The target is a 4Fe-4S ferredoxin-type domain-containing protein from unclassified Candidatus Riflebacteria.

Target sequence: MHSRRYVNYRLGGGEWVPRFISSLDQKRCNQCCTCVQLCPASVFKRTVKGTVEPINRQDCIGCTVCERHCPAHAITCSAPAGEELPK

Starting nanobody: DVQLVESGGGLVQPGGSLRLSCAASGDTSSIFAEGWYRQAPGKQRELVATIVRGGPIHYADSVKGRFTISRDNAKNTVYLQMNSLRPEDTAVYYCNAIDLDDDEPIYNYWGQGTLVTVSS

All structures and binding outcomes here are computed predictions, not measurements.

## Round 1: CDR1 and CDR3

F32W + E34I + L100M is disfavored by the calculation, so the starting nanobody remains the working design. Binder F32 lies against target N8, W16, I61 and C63, and binder L100 shares W16 and C63, while binder E34 only grazes target L11. The variant has no reliable placement, and no single edit can be blamed.

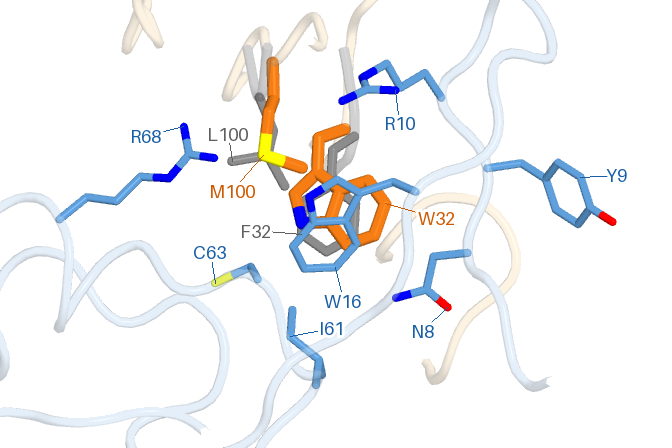
F32W and L100M overlaid on the earlier pose near target W16, I61 and C63, with old side chains gray, new ones orange and target residues blue. The close-ups each come from a single predicted structure, whose polar contacts are dashed; some don't hold up in repeat predictions, and the text doesn't count them.

## Round 2: Proline and threonine

I31P + L100T is predicted to diminish binding. Binder I31 makes a backbone hydrogen bond with target L11, which proline could disturb, and threonine offers target W16 less nonpolar surface than leucine. Both explanations are inferences, since the new pose is uncertain.

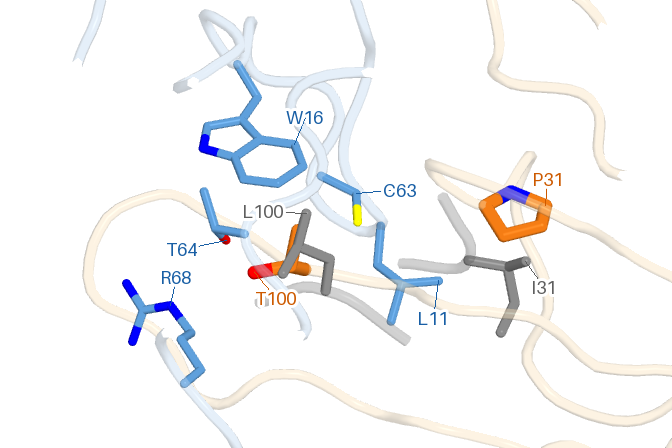
I31P and L100T with target L11, W16 and C63.

## Round 3: Histidine at 100

L100H leaves predicted binding about unchanged and is not kept. The histidine gives up target R10, W16 and C63 to rest against target R68 and hydrogen-bond with it. The new partner may roughly offset the losses.

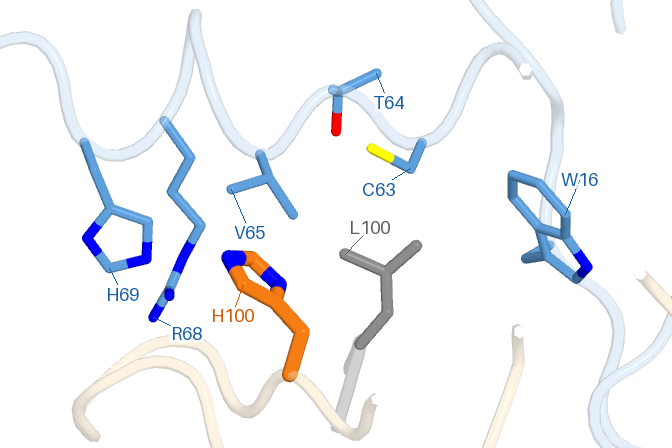
L100H near target W16, C63 and R68.

## Round 4: All three loops

The calculation disfavors I31P + H58L + L100F. Leucine cannot reproduce the hydrogen bond from binder H58 to the backbone of target A41, and proline again threatens the pairing with target L11. Without a dependable pose, the cause stays open.

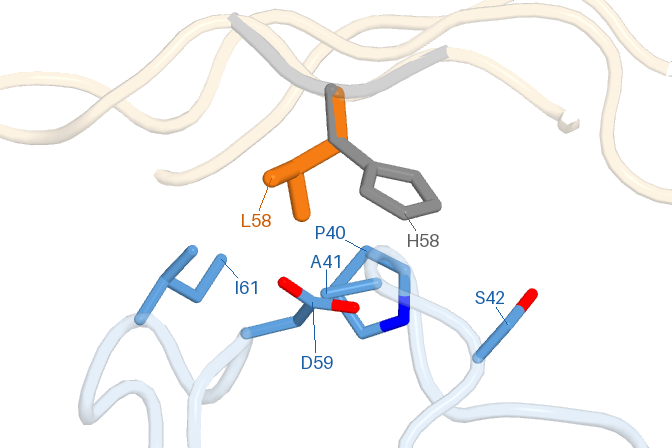
H58L overlaid on the earlier pose beside target P40, A41 and S42.

## Round 5: Histidine and two acids

T50H + D102E + I106D is expected to diminish binding. In the working design, T50 hydrogen-bonds to the backbone of target P40, D102 forms a salt bridge with target R10, and I106 covers target V65 and R68. The variant cannot be placed confidently, though crowding at target P40 or a charge beside V65 could plausibly hurt.

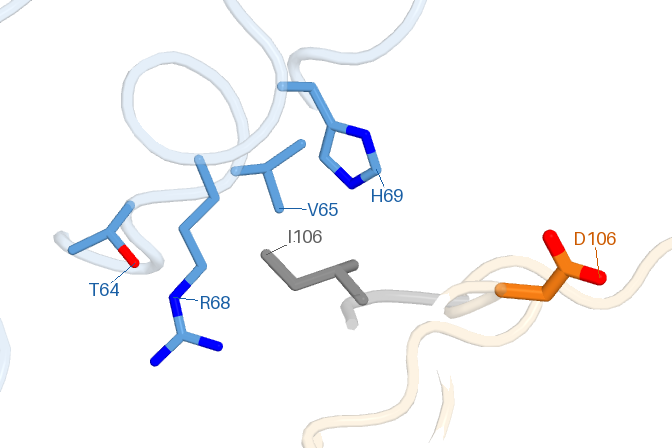
I106D overlaid on the earlier pose near target V65 and R68.

## Round 6: Tryptophan at 32

F32W alone is disfavored by the calculation. No clear pose emerges, perhaps because the indole is too large for the space among target N8, W16, I61 and C63. This edit could account for round 1, though that does not clear its companions.

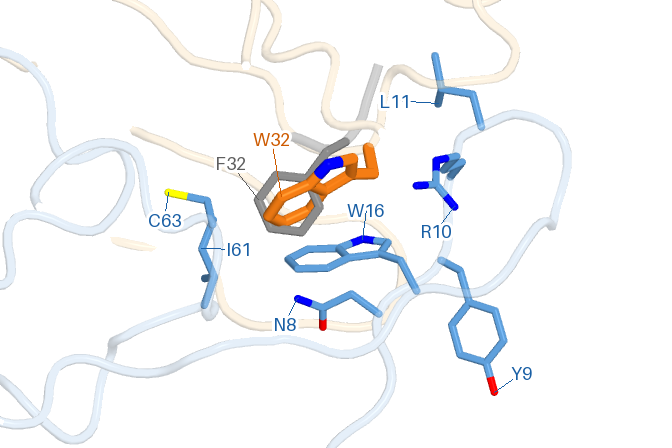
F32W among target N8, W16, I61 and C63.

## Round 7: Serine and methionine

R53S + N108M is predicted to boost binding greatly and becomes the working design. Binder R53 lies along target Y9, R10 and L11. Serine keeps L11, hydrogen-bonds to the Y9 backbone and removes a positive charge beside R10.

Binder N108 has no steady partner, whereas methionine reaches target V65 and H69. Framework residues Y37 and Q44 also pick up target L38 and Q37, respectively. Less repulsion and more nonpolar contact may both contribute.

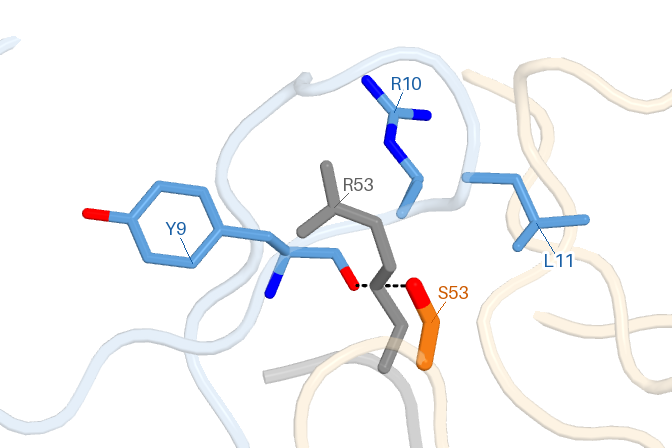
R53S beside target Y9, R10 and L11.

## Round 8: Positions 29, 100 and 108

S29E + L100M + M108N is strongly disfavored by the calculation. Binder E29 keeps the backbone bond to target G12, and M100 still covers target W16. Asparagine at 108, however, only brushes target V65 and H69, and binder W110 loses target L38. That suggests M108 matters, without isolating it.

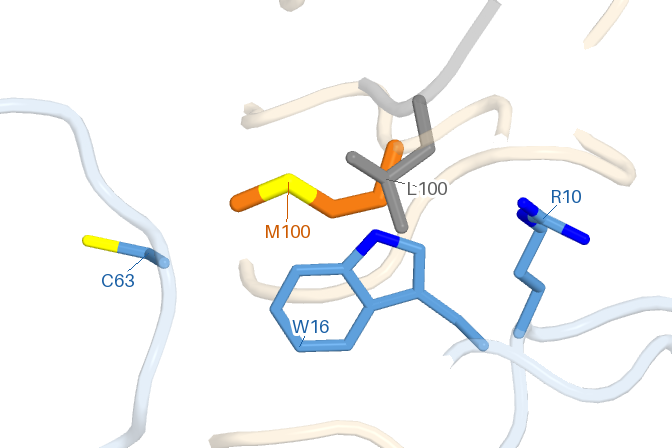
L100M with target R10, W16 and C63.

## Round 9: Two prolines and a valine

S30P + T50P + I106V is predicted to diminish binding sharply. Binder P30 gains a backbone hydrogen bond to target R10, but P50 loses the bond to target P40, and the shorter V106 no longer reaches target C63. Binder H58 also shifts from target A41 and S42 to D59, so the cost may be spread across the interface.

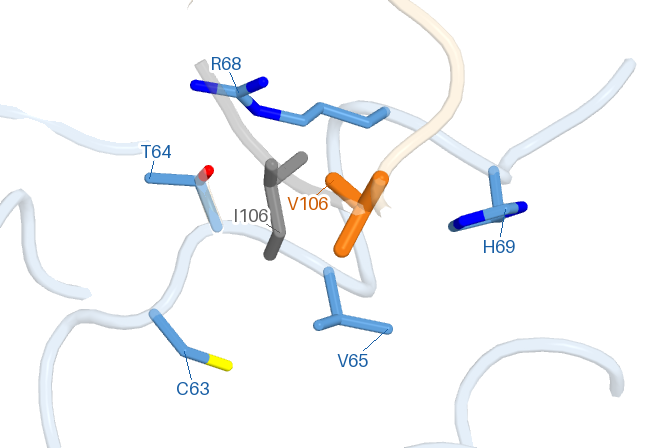
I106V near target C63, V65 and R68.

## Round 10: Within CDR1

The calculation disfavors S29R + A33P. Binder R29 keeps the backbone bond to target G12, and P33 settles against target I61. Meanwhile, binder V52 loses I61 and binder I98 loses target P40. With gains as well as losses, the contacts give no clear explanation.

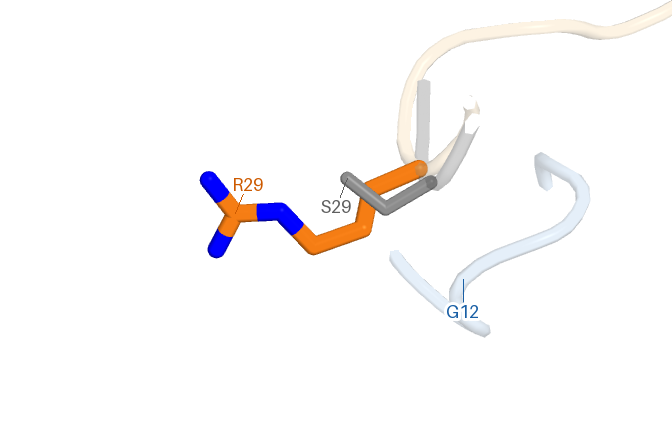
S29R beside target G12.

## Round 11: Positions 30, 58 and 100

Predicted binding diminishes with S30I + H58T + L100F. Binder position 30 stays peripheral. T58 still touches target A41 but lacks histidine's hydrogen bonds to A41 and S42, and binder F100 loses the contact with target W16. Either loss could matter.

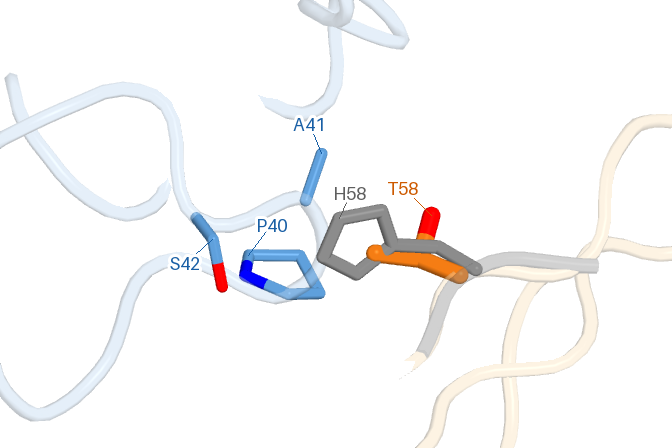
H58T with target P40, A41 and S42.

## Round 12: Proline at 106

I106P is favored by the calculation and joins the working design. Proline keeps target V65 and R68 while trading C63 for T64. Its neighbor P105 now meets target R68, and binder F32 exchanges target R10 for N8 and I61. Consecutive prolines may hold CDR3 in a shape that suits this helix.

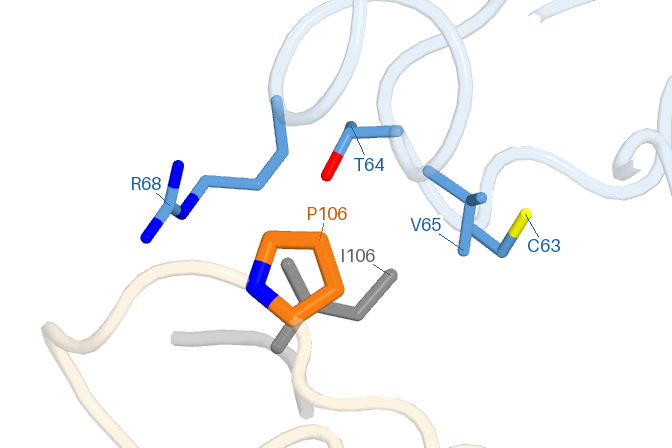
I106P against target C63, T64, V65 and R68.

## Round 13: Two aromatics and an acid

F32Y + S53D + H58F is expected to diminish binding substantially, and its pose is unresolved. Tyrosine adds a hydroxyl at a largely nonpolar patch, aspartate puts a charge near the backbone of target Y9, and phenylalanine cannot hydrogen-bond to target S42. Any of these might be responsible.

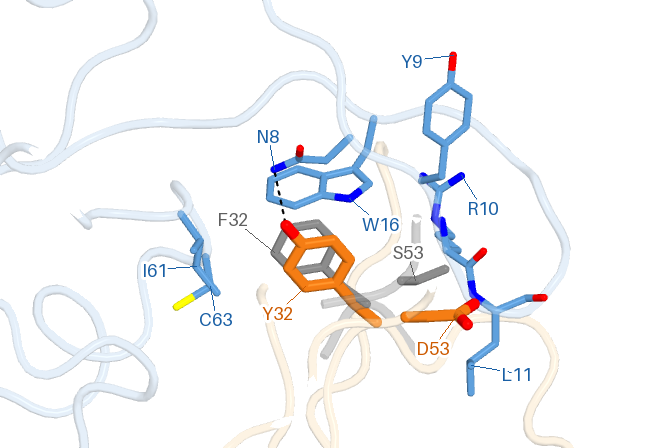
F32Y and S53D near target Y9, R10, W16 and I61.

## Round 14: Glycine and tryptophan

S30G + H58W is disfavored by the calculation. Binder position 30 barely reaches target R10 either way. Tryptophan spreads over target A41, S42 and D59 but drops the S42 hydrogen bond, while binder F32 loses target N8 and I61. The extra surface apparently does not compensate.

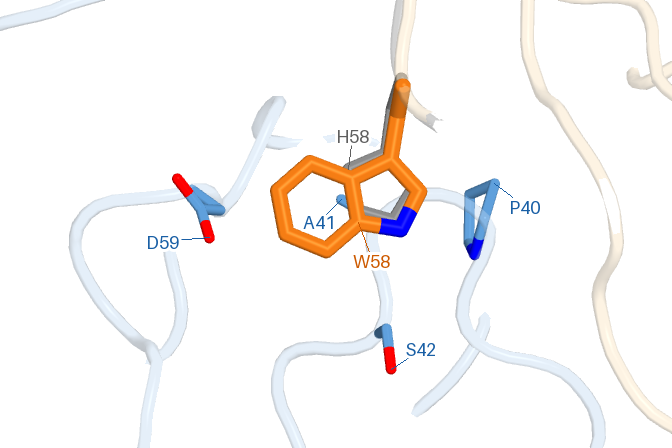
H58W beside target A41, S42 and D59.

## Round 15: Tryptophan and lysine

The calculation heavily disfavors A33W + L100K. Binder A33 only skims target I61, and there may be no room for tryptophan. Lysine brings a charge to where leucine covers target W16 and C63. No trustworthy pose is available to check either idea.

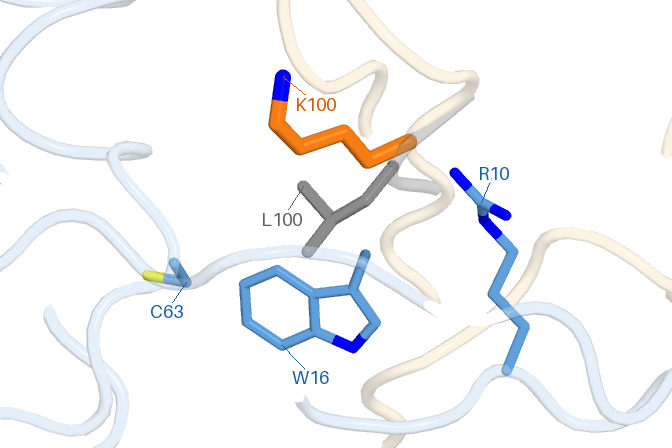
L100K near target R10, W16 and C63.

## Round 16: Three phenylalanines

I31F + V52F + G54F is predicted to boost binding, and all three edits carry forward. Binder F31 preserves both the backbone bond and the packing with target L11. F52 keeps target I61 and adds P40, while F54 reaches target N8, Y9 and I61 from a previously unengaged position. Broader nonpolar coverage by CDR2 is a plausible cause, although no edit is tested alone.

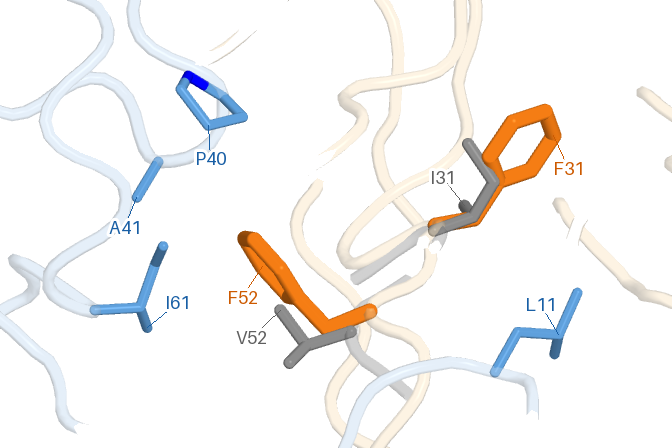
I31F and V52F with target L11, P40 and I61.

## Round 17: Isoleucine and two bases

With F31I + P56R + H58K, modelled binding diminishes. Binder I31 holds target L11 as before, and R56 hardly engages. K58 gains a salt bridge to target D59 but gives up S42. Lost packing from binder F32, F54 and L100 may add to the cost.

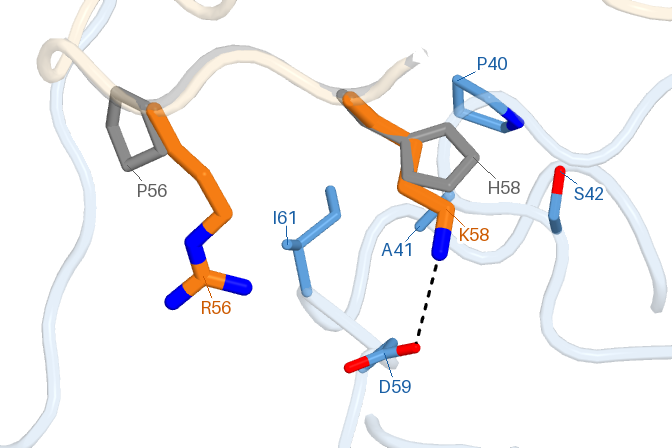
H58K and P56R near target A41, S42, D59 and I61.

## Round 18: Tryptophan at 100

L100W is disfavored by the calculation. Tryptophan retains the backbone bond to target R10 and the contact with W16, but loses C63. Binder F32 and F54 also lose target N8 and Y9, respectively, suggesting that the larger ring unsettles nearby packing.

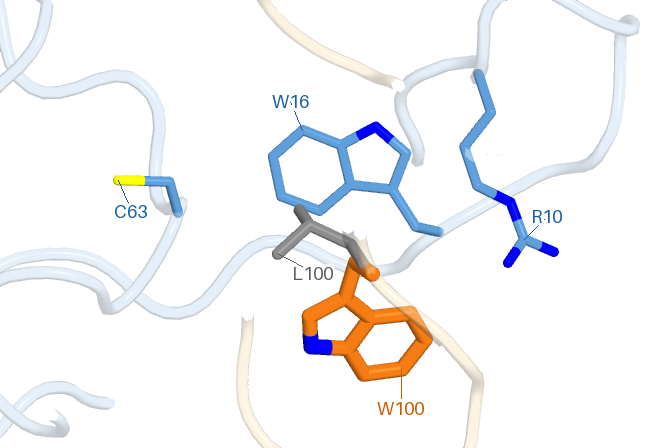
L100W with target R10, W16 and C63.

## What the predictions favor

The best design comes from round 16 and carries I31F + V52F + R53S + G54F + I106P + N108M. It is predicted to bind far better than the start.

Final sequence: DVQLVESGGGLVQPGGSLRLSCAASGDTSSFFAEGWYRQAPGKQRELVATIFSFGPIHYADSVKGRFTISRDNAKNTVYLQMNSLRPEDTAVYYCNAIDLDDDEPPYMYWGQGTLVTVSS

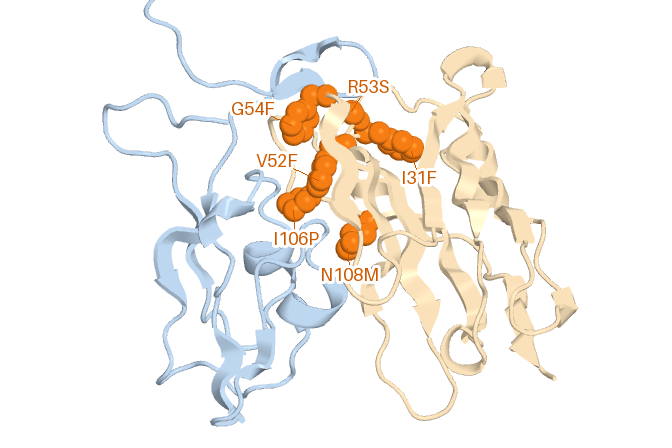
The final complex, with the target pale blue, the binder pale orange and side chains changed from the start as orange spheres.

The predictions favor broad nonpolar coverage. Binder phenylalanines at 32, 52 and 54 gather around target I61, P106 and M108 cover the helix at target V65, and framework Y37 and W110 meet target L38. Small, neutral S53 appears to suit the stretch around target R10, though its gain comes together with M108.

The favored design also keeps its polar anchors: backbone bonds from binder 29 and 31 to the target's L11–G12 loop, T50 to target P40, H58 to target S42, and D102 to target R10. At binder 100, leucine is matched only by histidine, which finds a different partner.

The clearest thing to avoid is tryptophan at binder 32 or 100, each disfavored alone. Every variant that replaces T50 or H58, or puts proline at 31, also fares worse in the calculation, but always alongside other edits.